The target is the preprotein translocase subunit SecB from Pseudobutyrivibrio: MNLNEITAGIELLGNNINKLVIKNSLVNFADAKEKRIDFCINKPRFEKDEDGLMGQIEIEFKIDLINSEEQKCHMEIALEGAFVPSGDIDEEQFEQLVMVNGAAALVSIARGKIEAISGNVLNSGKIVIPFINVLEYYKEASMK
The starting design is a nanobody, numbered here sequentially rather than by an antibody scheme: EVQLVESGGGLVQAGGSLRLSCVASGITSGLLNMAWYRQPPGNERDWVATILFGDTEYADSVKGRFTVSRDNAKNTLYLQMNSLEPEDTATYYCWDVLNDIWGQGTLVTVSS

Structure prediction before any mutation:
């Protein structure tokens, strides 16, 4: 199948870590008795100028690994991406793609960064982020 | 800055209908993830309905009787309430989930 026939209609211009906090006294990942991962999608921003549409979205992870009061790891990372249309899509379609496909792309990028960073912080093991259903995230956020 | 204003509440007899409106002002992202909640007198806010990218979900207690719609040209979210019951008596709020903005609410009273 030709890749040009199956592109998603948005393009990631780049990404940036806006926040990285690490406080660690845990030696090995396997020592953790309690593991918590919190995730959120921060308020997206959309702009329109004479050159077109642009969208920015930021995701955030907060991770806690606990073996004891003296042996624990805390990590926060915020990752922002900027997106533009790569085809003929209207403004609502663009915004939806950024919020869903864009956020999912950033989650995948963050997973790689968290694995690399945590692998260098811990003596052994690494933090692996599970797959996240972004559409379900937005749905669950609206139903409390 | 986004502001939400609900309207259309009032006193109605059981079995009647009302249409609530939620008008958004300021910069919004097309009302992509919006919800209706209600707060019965003396109780917590309860989820009523959600619209997410045009798809709707409803609480079991209102399913089949209530319908959410939107008009993006008017930046307005609607809640059509049919076959109203005294148990539907509450202050109704709209919520812009992404911006975390609530309206001030509109009171619906359903009398027997």
């Amino acid at each position: 199948m030709n890749l040009n026939e199956i592109t998603a209609g948005i393009e990631l211009l780049g990404n940036n870590i806006n926040k990285l906090v690490i406080k660690n006294s845990l030696v090995n990942f396997a020592d953790a008795k309690e593991k918590r991962i919190d995730f959120c999608i921060n308020k997206p921003r959309f702009e329109k100028d004479e050159d077109g549409l642009m969208g920015q979205i930021e995701i955030e992870f907060k991770i806690d690994l606990i073996n004891s009061e003296e042996q624990k790891c805390h990590m926060e990372i915020a990752l922002e991406g900027a997106f533009v249309p790569s085809g003929d899509i209207d403004e609502e379609q663009f915004e939806q793609l950024v919020m869903v496909n864009g956020a999912a792309a950033l989650v995948s990028i963050a997973r790689g960064k968290i694995e690399a960073i945590s692998g260098n912080v811990l003596n052994s093991g690494k933090i692996v982020i599970p797959f996240i259903n972004v559409l379900e995230y937005y749905k669950e956020a609206s139903m409390k | 800055e986004v502001q939400l204003v609900e309207s259309g509440g009032g006193l109605v007899q059981a079995g009647g209908s009302l249409r609530l409106s939620c008008v958004a002002s300021g910069i919004t992202s097309g009302l992509l993830n919006m919800a209706w909640y209600r707060q019965p007198p003396g109780n917590e806010r309860d989820w009523v309905a959600t619209i997410l990218f045009g798809d709707t979900e409803y609480a079991d207690s209102v399913k089949g009787r209530f319908t959410v719609s939107r008009d993006n040209a008017k930046n307005t979210l609607y809640l059509q309430m049919n076959s109203l019951e005294p148990e539907d008596t509450a202050t109704y709020y709209c919520w812009d989930v992404l911006n975390d903005i609530w309206g001030q609410g509109t009171l619906v009273t359903v009398s027997s």
Every structure and every binding outcome described here is computed, not measured at the bench.

Is L52E/V97T/N99Y deleterious to binding of the target? Yes, predicted to be strongly so. In the starting design, L52 in CDR2 packs on the target's Y138 and K139, while in CDR3 V97 packs on A141 and S142 and N99 hydrogen-bonds to K43. With all three edits, the model finds no dependable placement for the binder. Putting a charge where L52 offers a nonpolar surface may contribute, but the edits can't be separated. The starting design remains the working design.

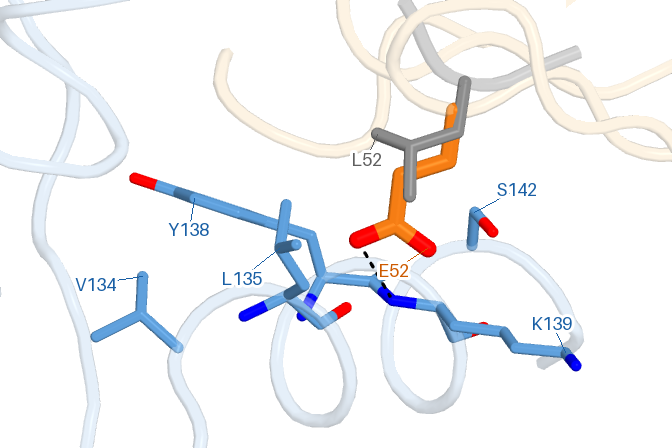
L52E, with the old side chain in gray, the new one in orange and the target's residues, including L135, Y138 and K139, in blue. Here and below, any dashes link polar atoms that lie close in one sampled model; the text follows the consensus of the predictions, so the two can differ.

What is the expected binding outcome of M34Y? Probably improved binding. Residue 34 is in CDR1 and has no lasting contact with the target, either as methionine or as tyrosine. What changes is nearby: G30's backbone gains a hydrogen bond to the target's E95, while L32 stops packing on E92. Any benefit is therefore indirect, and the contacts don't fully explain it. M34Y is carried forward.

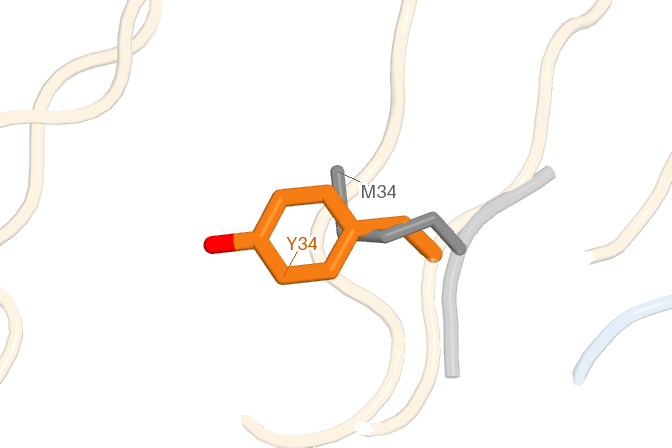
M34Y in CDR1, with no target residue close enough to be drawn.

Does V97P confer improved recognition of the target? No, predicted recognition worsens greatly. V97, in CDR3, packs on the target's A141 and S142; with proline there, the modelled complex has no trustworthy pose. Proline is nonpolar too, so lost greasiness is an unlikely cause. Its rigid ring may simply not suit this loop. The working design keeps V97.

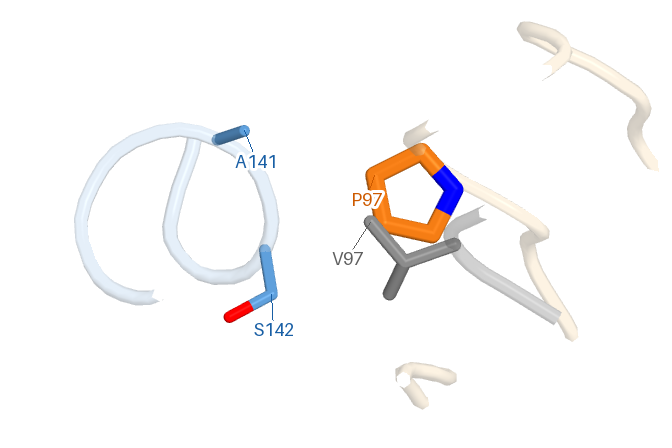
V97P beside the target's A141 and S142.

I'd be very thankful if you could tell me whether D55S/E57D/V97P loses or gains affinity relative to the working design. It loses affinity, by a wide margin in the prediction. D55 and E57 are both in CDR2: D55 touches nothing on the target, while E57 forms a salt bridge with K139 and packs on M143. Again no reliable pose emerges. V97P does similar harm alone, so it may be enough to account for this result, which says little about the other two edits. The working design is unchanged.

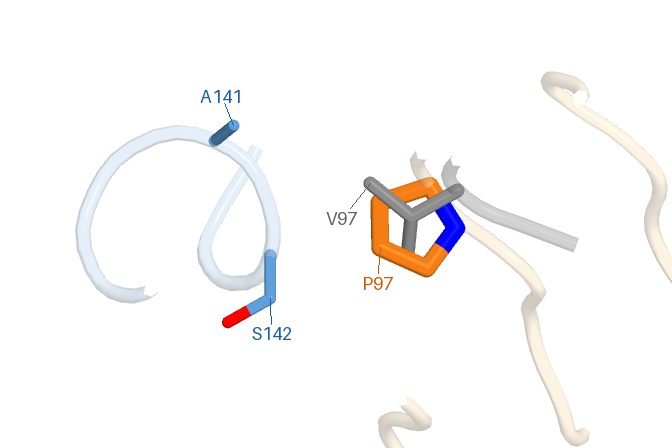
V97P, from the design that also carries D55S and E57D, beside the target's A141 and S142.

Is G30R/L52V/F53L worth synthesizing if the goal is tighter predicted binding? No, it is predicted to bind far worse. R30 trades the backbone hydrogen bond to E95 for a salt bridge with the target's E91 and packing on E92. In CDR2, V52 keeps Y138 and K139 but loses L135, and L53 keeps Q96 and L135 but loses M99 and V100. The smaller CDR2 side chains probably fill the site less well, though no single edit can be blamed. None is kept.

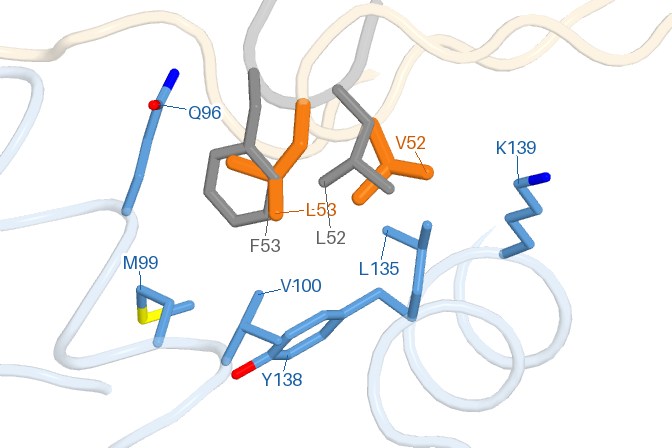
L52V and F53L among target residues including M99, V100, L135 and Y138.

Is T50L/L52F/V97W deleterious to binding? Yes, severely, according to the prediction. T50, in CDR2, hydrogen-bonds to the target's S142 and packs on it, and leucine has no polar group to replace that bond. The other two edits put large aromatic rings where smaller side chains pack. The model can't place this binder with confidence, so which edit matters most stays open. The working design stands.

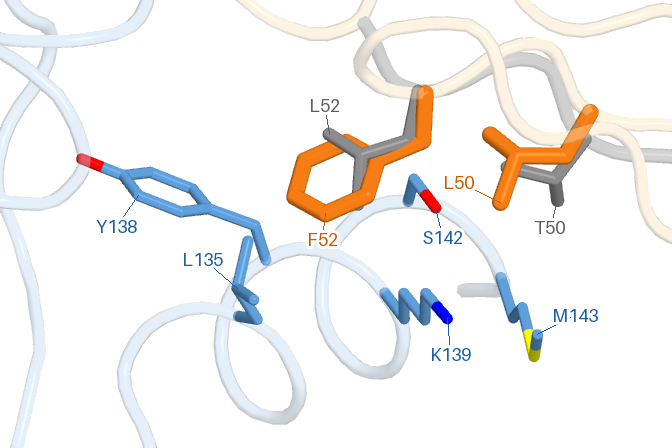
T50L and L52F near the target's L135, Y138, K139, S142 and M143.

What is the expected outcome of N99K? Probably much diminished binding. N99, in CDR3, packs on the target's K43. K99 still reaches K43 through a backbone hydrogen bond, but two positive charges now sit close together, and their repulsion is a likely cause. Contacts in CDR1 also disappear: S29 with F46, G30 with E95, and N33 with the backbone of Y138. Y37's new hydrogen bond to the backbone of M143 doesn't make up for this. N99 stays.

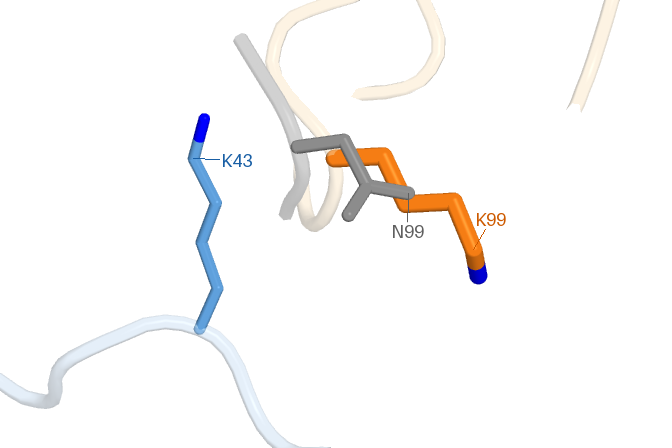
N99K facing the target's K43.

Does L52M confer improved recognition? No, predicted recognition worsens, though less drastically than with N99K. M52 still packs on the target's Y138 and K139 but no longer on L135. F53 gains Y138, and L32 loses E95. Methionine is nonpolar and similar in size to leucine, so the difference may lie in shape; the contacts explain it only partly. The working design keeps L52.

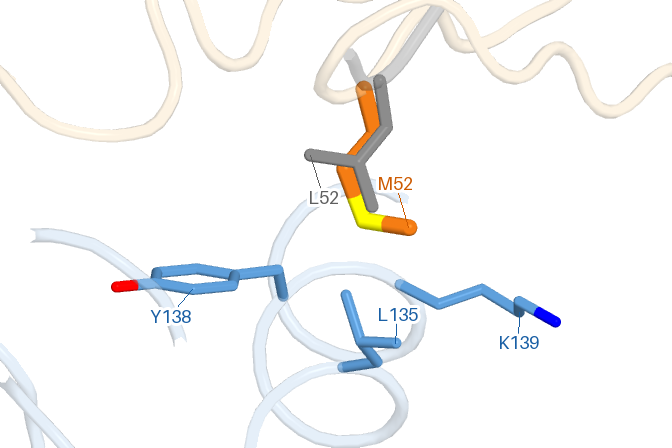
L52M beside the target's L135, Y138 and K139.

I'd be grateful to know whether T28Y gains or loses affinity against the working design. It loses affinity, and the predicted drop is large. T28, in CDR1, makes only slight contact with the target's F46 and E95, and Y28 makes none that lasts. S29's packing on F46, G30's bond to E95 and N99's packing on K43 go too, while L32 regains E92. The bulky ring may be too large for this edge of the interface. T28 is retained.

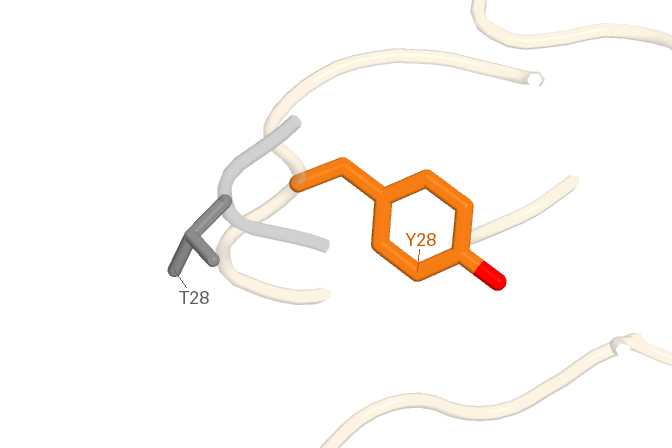
T28Y, with the old binder laid onto the new pose and no target residue close enough to be drawn.

Is N33A/D55S/E57D worth making if the goal is stronger predicted binding? No, it is predicted to bind less well. N33, in CDR1, hydrogen-bonds to the backbone of the target's Y138; A33 has no polar group to do so and little surface to offer instead. D57 is shorter than E57 and only grazes K139 and M143, losing the salt bridge. Residue 55 makes no contact before or after. New contacts from T28, Y37 and F53 don't offset the losses, and the blame can't be divided. No edit is carried forward.

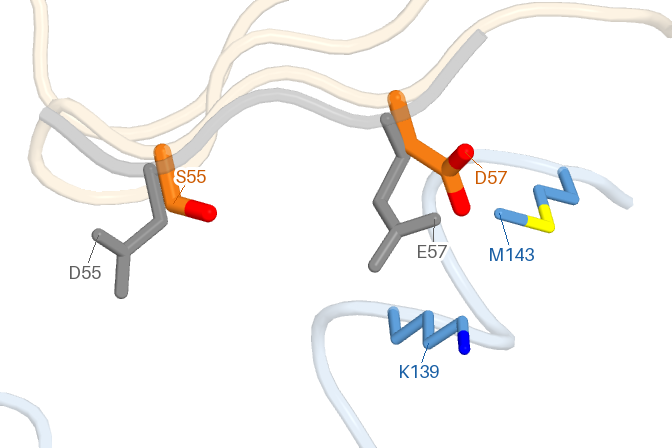
D55S and E57D near the target's K139 and M143.

Is N33H deleterious? No, it is predicted to be neutral. H33 keeps the hydrogen bond to the backbone of Y138, adds one to S142, and packs on both residues. Meanwhile E57 loses its salt bridge with K139, and L98 stops packing on Y138. These gains and losses may roughly cancel. With no predicted advantage, the edit is not adopted.

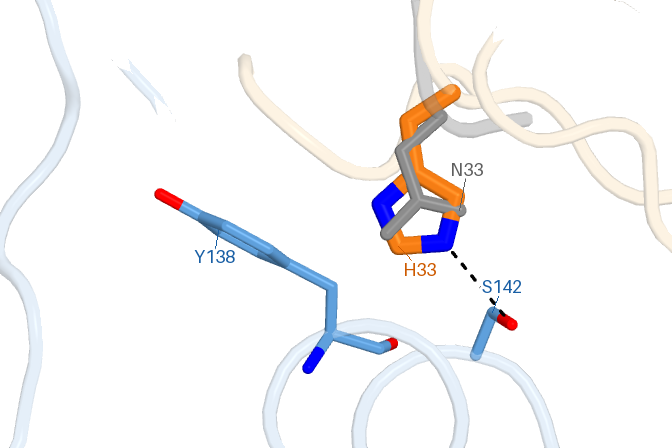
N33H beside the target's Y138 and S142.

What is the expected outcome of S29A/F53I/V97Y? Probably much diminished binding. In the working design, S29 packs on the target's F46, F53 on Q96, M99, V100 and L135, and V97 on A141 and S142. The edited binder has no dependable pose. I53 lacks an aromatic ring and Y97 is much bulkier than valine; either could contribute, but the set doesn't show which does. All three positions stay as they were.

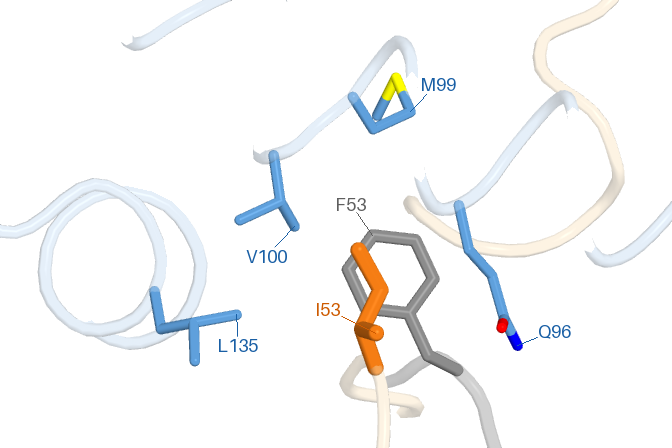
F53I among the target's Q96, M99, V100 and L135.

Does T50S confer improved recognition? No, predicted recognition is far worse. S50 keeps the hydrogen bond to the target's S142 but loses the packing on it, which suggests that threonine's extra methyl group matters. N33's bond to the backbone of Y138 and E57's packing on M143 also vanish, despite new contacts from L52 to S142 and F53 to Y138. The working design keeps T50.

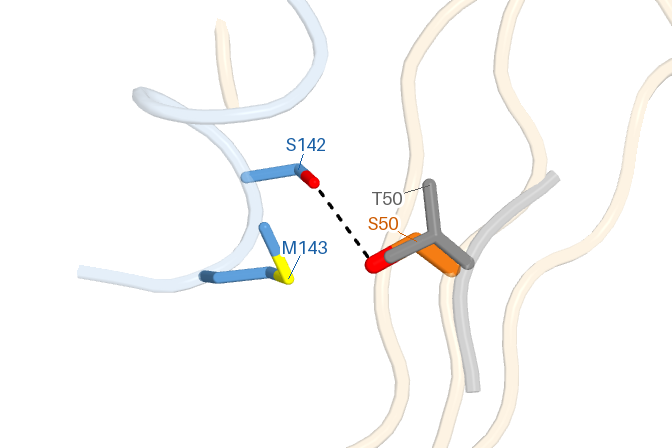
T50S near the target's S142 and M143.

Does N33L gain or lose affinity relative to the working design? It gains affinity, the model predicts. L33 gives up the hydrogen bond to the backbone of Y138 and packs on Y138 instead. L32 gains packing on F46, while N72 loses its hydrogen bond to E92. A nonpolar side chain large enough to cover Y138 seems to suit this spot better than asparagine's polar one. N33L joins the working design.

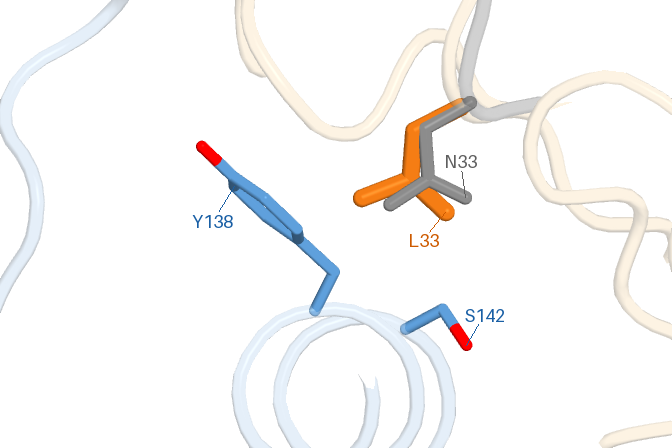
N33L beside the target's Y138 and S142.

Is S29G/E57D/N99S worth synthesizing if the goal is a gain in predicted binding? Yes, likely worth it: predicted binding improves. G29 barely meets F46 and E95, but neighboring T28 now packs on F46 and hydrogen-bonds to its backbone. D57 gives up E57's contacts with K139 and M143. S99 packs on K43, and D96 forms a salt bridge with K43, an attraction of opposite charges that may help offset the loss. The edits arrive together, so credit can't be assigned. All three are carried forward.

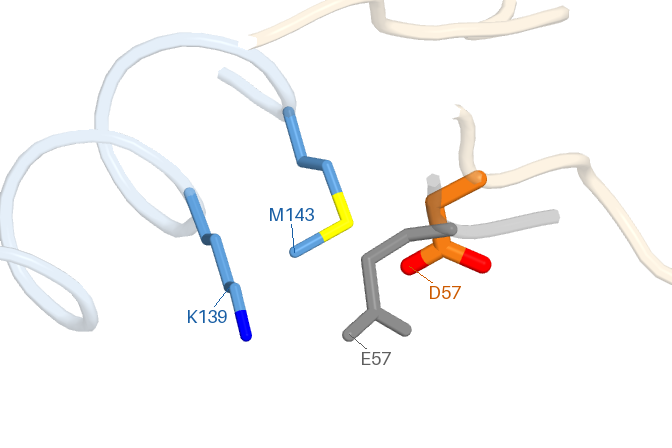
E57D near the target's K139 and M143.

The best design overall is this one, the starting nanobody with S29G/N33L/M34Y/E57D/N99S, and it is predicted to bind far better than the start: EVQLVESGGGLVQAGGSLRLSCVASGITGGLLLYAWYRQPPGNERDWVATILFGDTDYADSVKGRFTVSRDNAKNTLYLQMNSLEPEDTATYYCWDVLSDIWGQGTLVTVSS

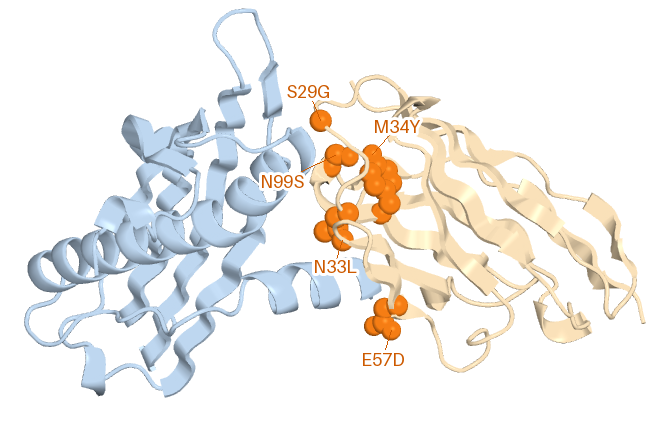
The whole complex, target in pale blue and binder in pale orange, with the side chains that differ from the start as orange spheres.

What does this target want from a binder? The predictions favor a mostly nonpolar center. L52 and F53 cover the helix residues around M99, L135 and Y138, and no replacement tried at either position helps, though only L52M is tested alone. V97 is best left as valine: proline fails alone, and threonine, tryptophan and tyrosine appear only in failing sets. T50 seems to need both its hydroxyl and its methyl group near S142, since serine alone is not enough. Position 33 favors a sizeable nonpolar side chain against Y138. At position 34, tyrosine helps without touching the target.

Around the target's K43, avoid positive charge: N99K does badly, while serine at 99 works within a winning set, alongside D96's salt bridge. Keep T28 small near F46. E57's salt bridge with K139 looks dispensable, as the best design lacks it, but E57D is never tested alone.